The target is a DUF6894 family protein from an unclassified Bosea, and the sequence shown may be just one domain of it. The binder is a nanobody (VHH), numbered sequentially rather than by an antibody scheme.

Target sequence: MARFFIDSSDGETPFLDEEGLDLPDPEAARRAALAGLPDMAADRIPNGDRREFVVRVRDHDGRSLYCATMVLTGGWCTDGQDPAEHVFSPRPR

Starting nanobody: EVQLVESGGGVVQPGGSLRLSCVASRITYSLIIAAWYRQTPGNQRDWLATILFDDITSYADSVKGRFTVSRDNAKNTVYLQMNSLRPEDTALYYCRDRLFNYWGQGTLVTVSS

A model of the two together, with the target as the first chain:
Amino acid sequence: MARFFIDSSDGETPFLDEEGLDLPDPEAARRAALAGLPDMAADRIPNGDRREFVVRVRDHDGRSLYCATMVLTGGWCTDGQDPAEHVFSPRPR
Amino acid sequence: EVQLVESGGGVVQPGGSLRLSCVASRITYSLIIAAWYRQTPGNQRDWLATILFDDITSYADSVKGRFTVSRDNAKNTVYLQMNSLRPEDTALYYCRDRLFNYWGQGTLVTVSS
């Protein structure tokens, strides 16, 4: 058992964990932090075209051990511009 | 916005048992890191137990062996089973989401002869 601190941000309201959690290893902390990312997105989906969801695991010394970011970027496509073209186009890179 | 709702509090004799429940108000919301706390008047909230989405648990020394935290993901519910209750267990019991920092309003447990 060691103490880990799991911080989160949905792009508006950050939460800094000042209490910490006693967990068996940092992988347990990483899994819990990652599991929360979809729920943050589900709560905020109709709120704009640009959003950043962040989770961070810290140790008892305050060192960042693991960080994950999930980014929503959306936009109406205009004539001659398709931001998704690089994904769906069969072009060599 | 998510609300957590505790229930199952009440009056019980010493040595008795109660099961508390914590339900999130939104069906699609998961309690990834759920924790139970209790508070007596004039004191800070004391941590009791934590359960992760994958059933990893931890307990405060004061309640080990008497309290068990569990979850039912199909009902989006976290439970605190309290056995061998003592008068000093009398408190307002809170559920908290430790990842997003949501608190419930609490459910009162009174252990008295």
């Amino acid at each position: 058992m060691a103490r880990f601190f799991i911080d989160s941000s949905d792009g508006e309201t950050p939460f800094l964990d000042e209490e910490g959690l006693d967990l068996p290893d940092p992988e347990a902390a990483r899994r819990a932090a990652l599991a929360g990312l979809p729920d943050m997105a589900a709560d905020r989906i109709p709120n704009g075209d640009r959003r950043e969801f962040v989770v961070r695991v810290r140790d008892h010394d305050g060192r960042s051990l693991y960080c994950a970011t999930m980014v929503l970027t959306g936009g109406w496509c205009t004539d001659g511009q398709d931001p998704a073209e690089h994904v769906f186009s069969p072009r060599p890179r | 916005e998510v609300q957590l709702v505790e229930s199952g509090g009440g009056v019980v004799q010493p040595g008795g048992s109660l099961r508390l429940s914590c339900v999130a108000s939104r069906i699609t919301y998961s309690l990834i890191i759920a924790a139970w706390y209790r508070q007596t008047p004039g004191n800070q909230r004391d941590w009791l137990a934590t359960i992760l989405f994958d059933d990893i648990t931890s307990y405060a020394d004061s309640v080990k062996g008497r309290f068990t935290v569990s979850r039912d993901n199909a009902k989006n519910t976290v439970y605190l089973q309290m056995n061998s209750l003592r008068p000093e267990d009398t408190a307002l019991y809170y559920c908290r989401d430790r990842l997003f920092n949501y608190w419930g309003q609490g459910t009162l447990v009174t252990v008295s002869s």

The site combines a helical face, running from target A28 to R44, with neighbouring strands and loops. It offers small and hydrophobic side chains alongside charged ones such as D17, E19, R31 and D43. All structures and binding effects here, however plausible, are computed predictions rather than measurements.

## Trial 1: R96Y

Q: What does R96Y, in the binder's CDR3, do to the starting design?

A: Predicted binding is greatly reduced, so the starting design remains the running best. The arginine forms a salt bridge with target E19, which neutral tyrosine cannot replace. The variant cannot be placed reliably on the target, suggesting that this charge pair helps anchor the binder.

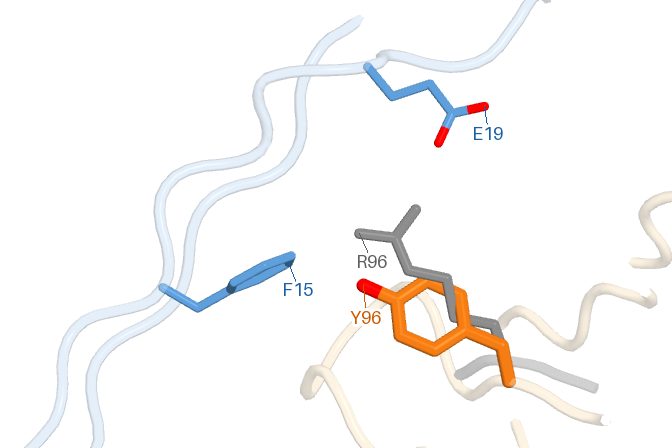
R96Y near target F15 and E19, with the old side chain gray, the new one orange and target residues blue. In every panel, a dashed line is a polar contact in that particular model; the discussion ignores those that don't recur across predictions.

## Trial 2: I32T

Q: How does I32T in CDR1 compare with the running best?

A: It is predicted to be neutral and is not kept. Isoleucine rests against target A32 and A35; threonine keeps both contacts and adds G36. Nearby, binder L99 gains contact with target G36 while binder F100 loses it. This patch of helix apparently tolerates a smaller, more polar neighbour.

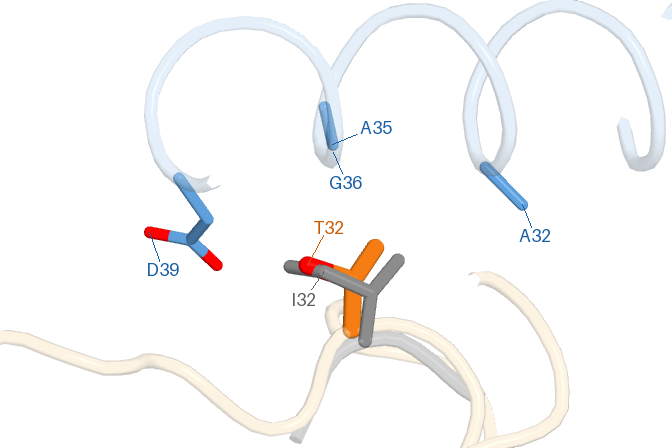
I32T beside target A32, A35, G36 and D39.

## Trial 3: R98W

Q: What follows from the CDR3 substitution R98W?

A: The variant is predicted to bind more weakly and is set aside. The arginine pairs with target D17, lies against E19 and L21, and hydrogen-bonds to the G20 backbone. With tryptophan, no dependable binding arrangement emerges. A rigid, uncharged ring probably suits this acidic loop less well than a flexible, positive side chain.

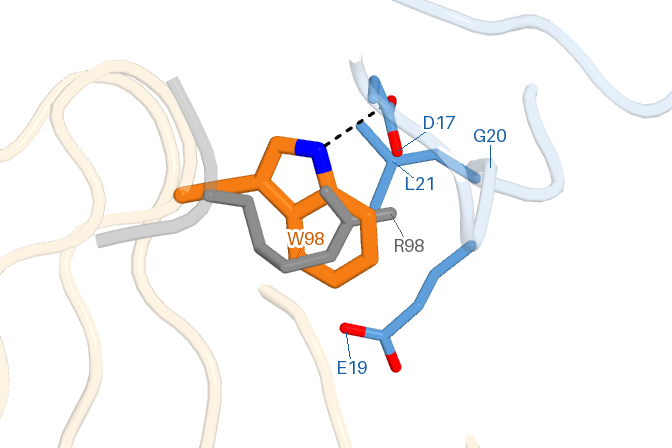
R98W with target D17, E19, G20 and L21.

## Trial 4: T50A

Q: How does the binder respond to T50A in CDR2?

A: Predicted binding is improved, and this design becomes the running best. Threonine only grazes target L21, whereas alanine sits against it. Binder W47 also meets that leucine as binder I33 and R98 lose touch with it, and binder S58 gains a hydrogen bond to the target D22 backbone. Trimming the side chain may let the leucine settle closer to this face of the binder.

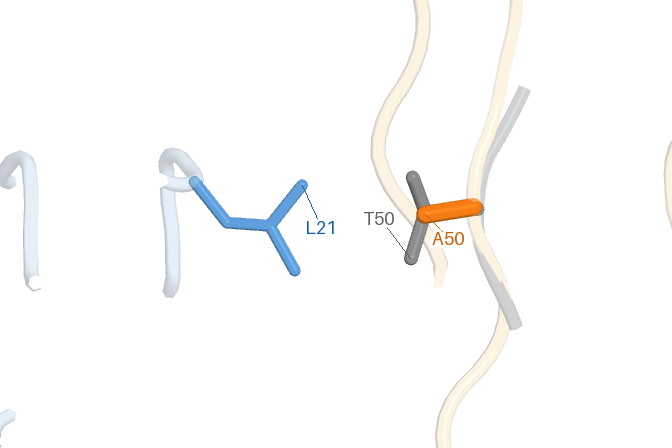
T50A next to target L21.

## Trial 5: S30K

Q: With T50A in place, what is the effect of S30K in CDR1?

A: Predicted binding is essentially unchanged, and serine stays. The serine's backbone hydrogen bond to target D39 gives way to simple packing by the lysine, and binder F100 loses contact with that aspartate. Despite the opposite charges, no salt bridge appears.

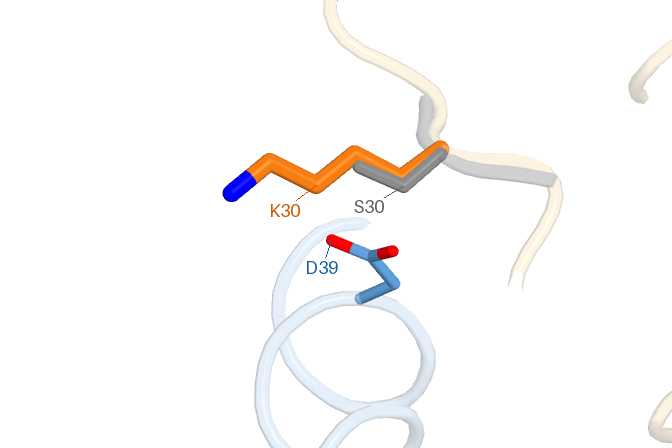
S30K beside target D39.

## Trial 6: Y29T

Q: What happens when CDR1 receives Y29T?

A: The substitution is predicted to be neutral and is not adopted. Tyrosine and threonine alike only brush target D39, so the ring seems to contribute little here. Elsewhere, binder I56 loses contact with target A28 at no evident cost.

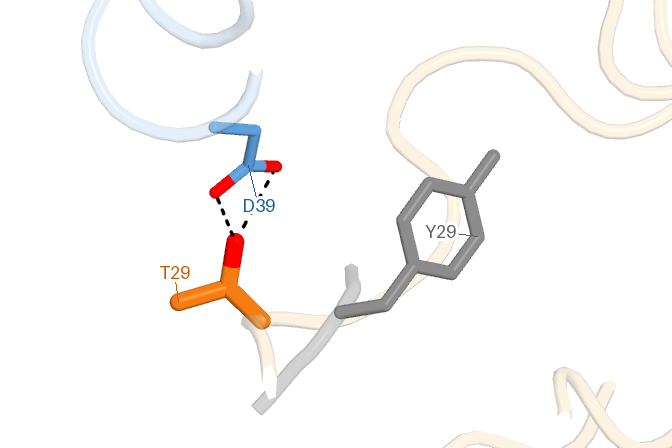
Y29T near target D39.

## Trial 7: S30A

Q: How does S30A in CDR1 fare?

A: Predicted binding is about the same, so the running best stands. Serine and alanine both hydrogen-bond to target D39 through the binder's backbone. That bond needs no side-chain hydroxyl, which probably explains the tolerance.

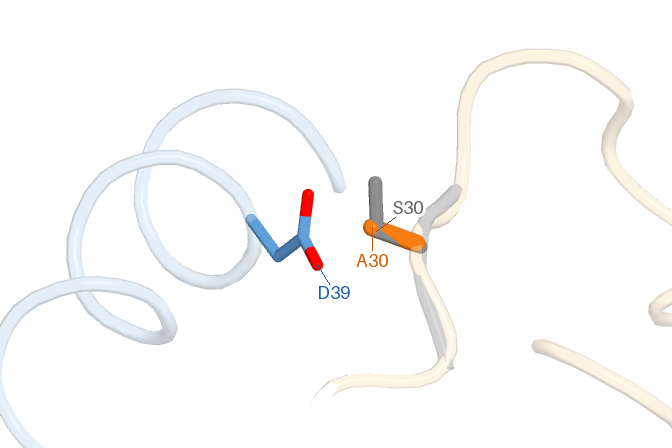
S30A alongside target D39.

## Trial 8: R26N

Q: What does the CDR1 substitution R26N change?

A: It leaves predicted binding effectively unchanged and is not carried forward. Arginine forms a salt bridge with target D43, while asparagine makes no lasting contact. The bridge seems dispensable, perhaps because water competes well for these charges. A salt bridge in a structure is not necessarily an anchor.

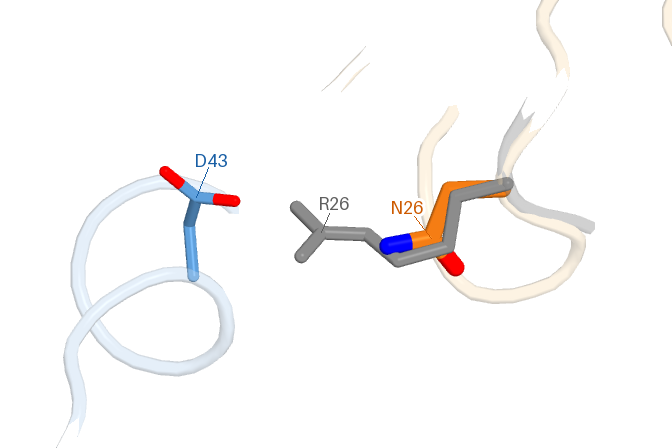
R26N near target D43.

## Trial 9: I33L

Q: What comes of I33L, an exchange of isomers in CDR1?

A: Predicted binding is weaker, and isoleucine is retained. Isoleucine touches target A32, whereas leucine contacts target L21 instead. The two have the same size and similar hydrophobicity, so the position of the branch probably determines the fit against the helix.

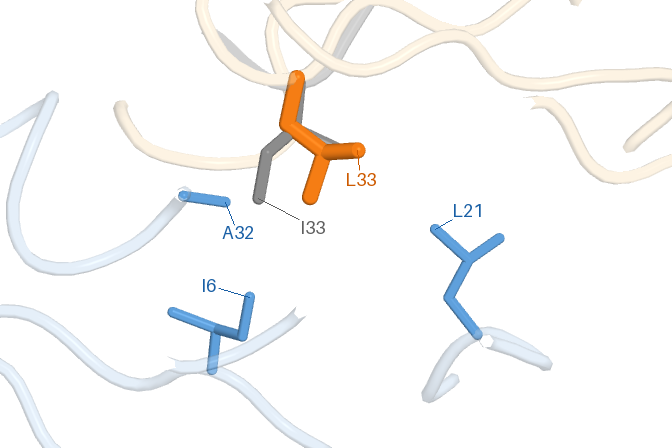
I33L among target I6, L21 and A32.

## Trial 10: S58Y

Q: How does S58Y in CDR2 affect the running best?

A: It is predicted to be strongly deleterious and is dropped. Serine lies against target L21 and hydrogen-bonds to the D22 backbone. The tyrosine variant has no trustworthy modelled position, possibly because the ring is too large to fit beside this strand.

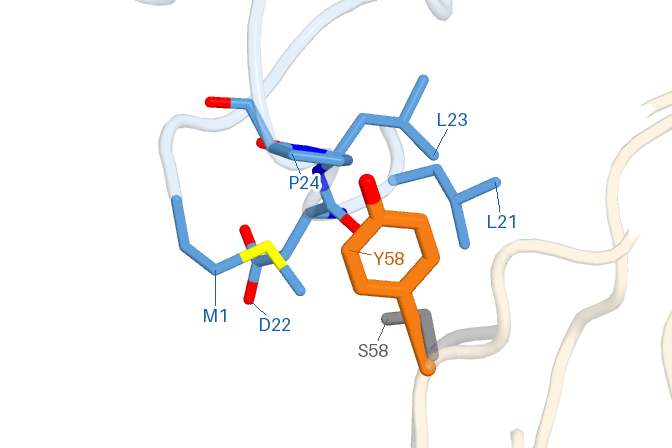
S58Y laid onto the earlier design's pose, near target L21, D22, L23 and P24.

## Trial 11: F100W

Q: What is the result of F100W in CDR3?

A: The variant is predicted to bind more tightly and becomes the running best, now carrying T50A and F100W. Phenylalanine contacts target G36, D39 and M40. Tryptophan keeps G36 and M40, leaves D39, and extends to S8, S9, D10, L37 and V55.

The larger ring appears to fill the space between helix and strands more completely. That seems to outweigh losses elsewhere, including binder W47's contact with target L21 and binder S58's bond to target D22.

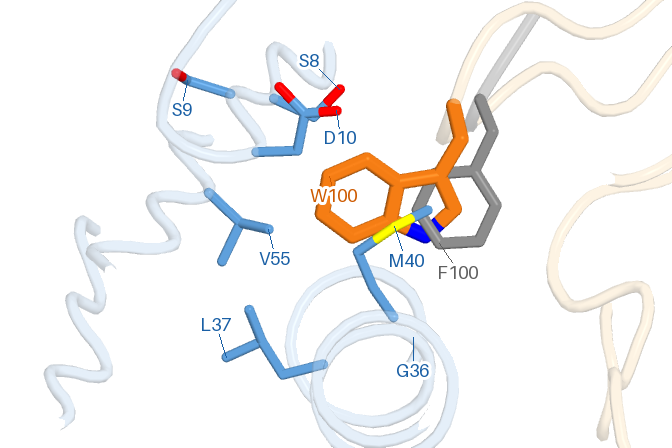
F100W among target S8, S9, D10, G36, L37, M40 and V55.

## Trial 12: L99D

Q: In this new background, what does L99D in CDR3 do?

A: Predicted binding is sharply reduced, so leucine stays. Leucine lies against target G36 and makes a backbone hydrogen bond to target S8. With aspartate, the complex cannot be modelled with confidence. A short, charged side chain probably both loses the fit and is costly to bury in these largely nonpolar surroundings.

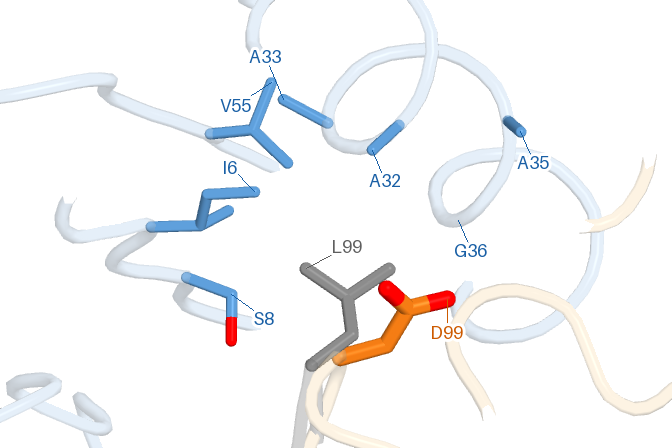
L99D with target I6, S8, A32, A33, A35, G36 and V55.

## Trial 13: W100L

Q: How does W100L in CDR3 compare?

A: This variant is predicted to bind more weakly and is not kept. Of tryptophan's broad contacts across the target's helix, strands and loop, leucine retains only M40. Binder W47 and S58 regain their contacts, but evidently do not compensate. Together with F100W, this suggests that the site rewards a large ring beyond hydrophobicity alone.

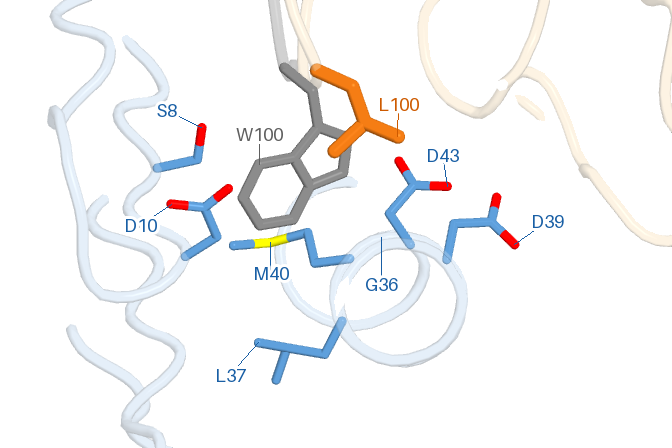
W100L near target S8, D10, G36, L37 and M40.

## Trial 14: Y102V

Q: What effect does Y102V have at the end of CDR3?

A: It is predicted to be deleterious, and tyrosine remains. Tyrosine rests on target M40, while valine has no persistent target contact. Binder W100 also loses touch with target V55. The tyrosine may therefore both cover the methionine and help position the tryptophan.

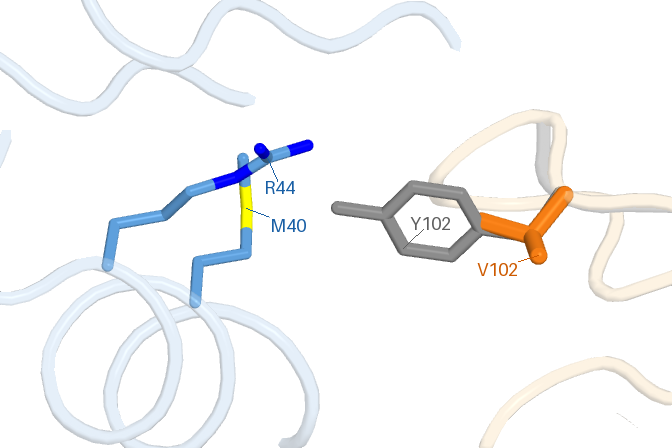
Y102V near target M40 and R44.

## Trial 15: S58Y

Q: What does S58Y in CDR2 do now that the binder carries F100W?

A: Predicted binding is again much weaker, and the running best is retained. Here serine only skims target D22, yet tyrosine still leaves the binder without a reliable placement. Since there is no steady hydrogen bond to lose this time, bulk is the likelier cause in both backgrounds.

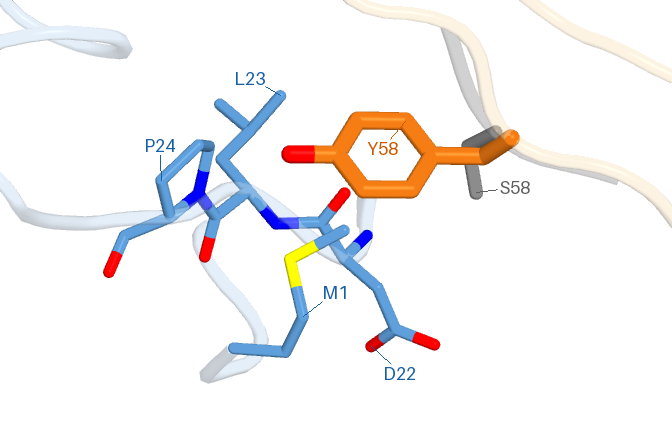
S58Y laid onto the earlier design's pose, beside target D22, L23 and P24.

## Trial 16: L99I

Q: How does the binder fare with L99I in CDR3?

A: The variant is predicted to bind far more weakly and is discarded. Isoleucine preserves the backbone hydrogen bond to target S8 but loses leucine's contact with target G36. Binder W100 also comes away from target D10 and L37. Branching next to the backbone may disturb the loop; taken with L99D, this points to a need for leucine's shape as well as its nonpolar character.

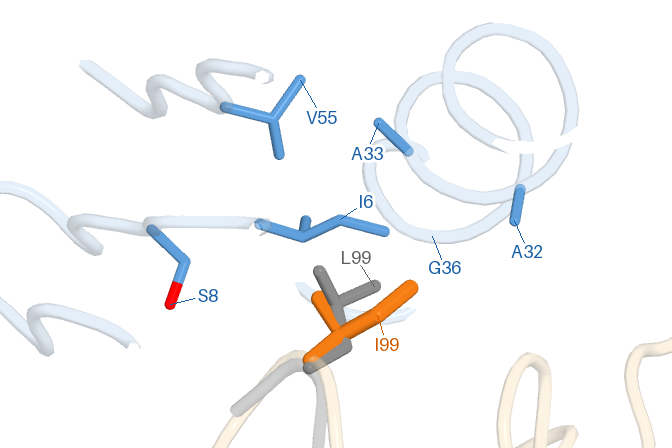
L99I among target I6, S8, A32, A33, G36 and V55.

## Trial 17: F53K

Q: What is the outcome of F53K in CDR2?

A: Predicted binding is greatly reduced, so phenylalanine stays. Its ring covers target R31, A32 and A35, whereas lysine makes only glancing contact with target D39. Losing that nonpolar cover is the likely cost, and bringing a positive charge near target R31 may add to it.

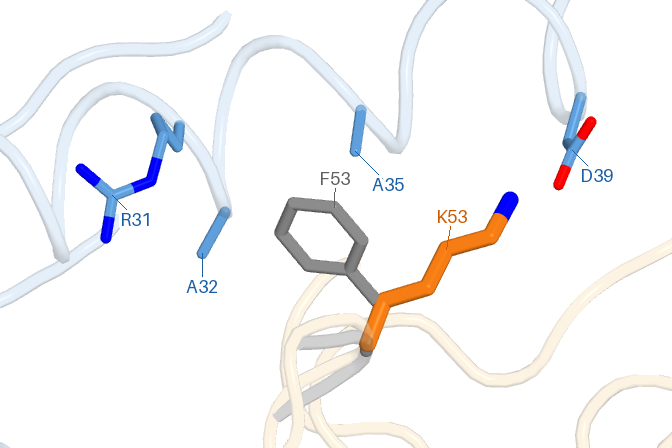
F53K with target R31, A32, A35 and D39.

## Trial 18: N101S

Q: What does N101S in CDR3 bring?

A: It is predicted to be strongly deleterious and is not adopted. Both asparagine and serine touch target F15. Binder W100 loses contact with target D10, and binder I32 with target G36, while binder W47 and S58 regain contacts. These shifts do not readily explain so large an effect.

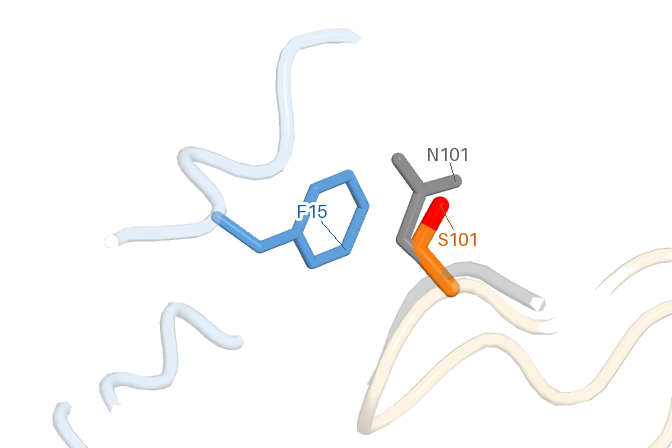
N101S beside target F15.

## Trial 19: I32S

Q: How does I32S in CDR1 compare with the running best?

A: Predicted binding is stronger, and the substitution is kept. Isoleucine lies against target A32, A35 and G36. Serine keeps the A35 contact and hydrogen-bonds to the A32 backbone. Binder R26 and S30 gain hydrogen bonds to the backbones of target D39 and A35, respectively, and binder I33 reaches target I6.

A small hydroxyl side chain may let CDR1 sit closer to the helix. Threonine, predicted to be neutral before T50A and F100W were present, makes no such bond to target A32, so either its extra methyl or the different background could account for the contrast.

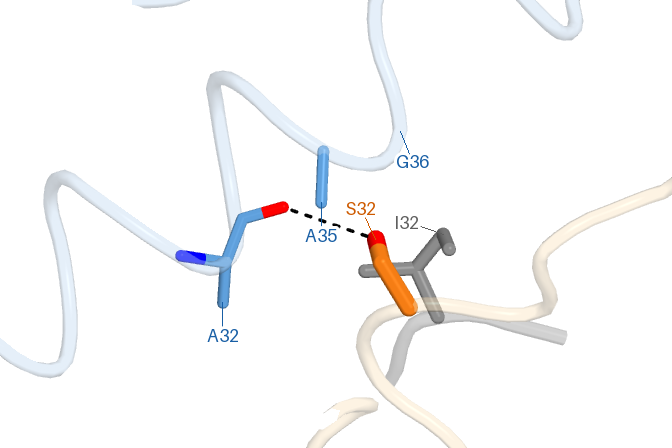
I32S against target A32, A35 and G36.

## What this target wants

The overall best design carries I32S, T50A and F100W. It is predicted to bind far more tightly than the starting nanobody, and its interface is modelled with confidence.

Final sequence: EVQLVESGGGVVQPGGSLRLSCVASRITYSLSIAAWYRQTPGNQRDWLAAILFDDITSYADSVKGRFTVSRDNAKNTVYLQMNSLRPEDTALYYCRDRLWNYWGQGTLVTVSS

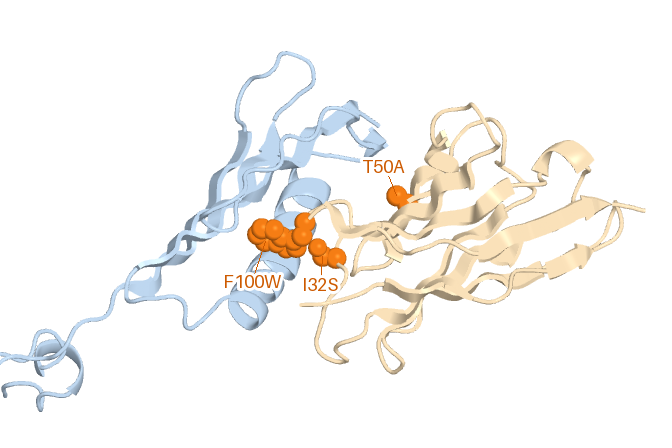
The whole final complex, with the target pale blue, the binder pale orange and side chains that differ from the start as orange spheres.

The predictions favor an interface built largely on the binder's CDR3. They call for tryptophan at 100 between the target's helix and strands, leucine at 99 against target G36, and tyrosine at 102 over target M40. Asparagine is preferred to serine at 101, for unclear reasons. Arginines at binder positions 96 and 98 complement target E19 and D17.

Along the target helix, the predictions favor the binder's aromatic F53, branched I33 and small, hydrogen-bonding S32. Beside target L21 and D22, they favor small side chains: alanine at binder position 50 and serine at 58. Binder positions 26, 29 and 30 tolerate the substitutions tried.

The changes to avoid in the binder, according to these predictions, are aromatic replacements for the CDR3 arginines, a bulky ring at 58, charge at 53 or 99, and smaller side chains at 100 to 102. Even exchanging leucine and isoleucine at 33 or 99 is predicted to weaken binding, so shape appears to matter here as well as chemical class.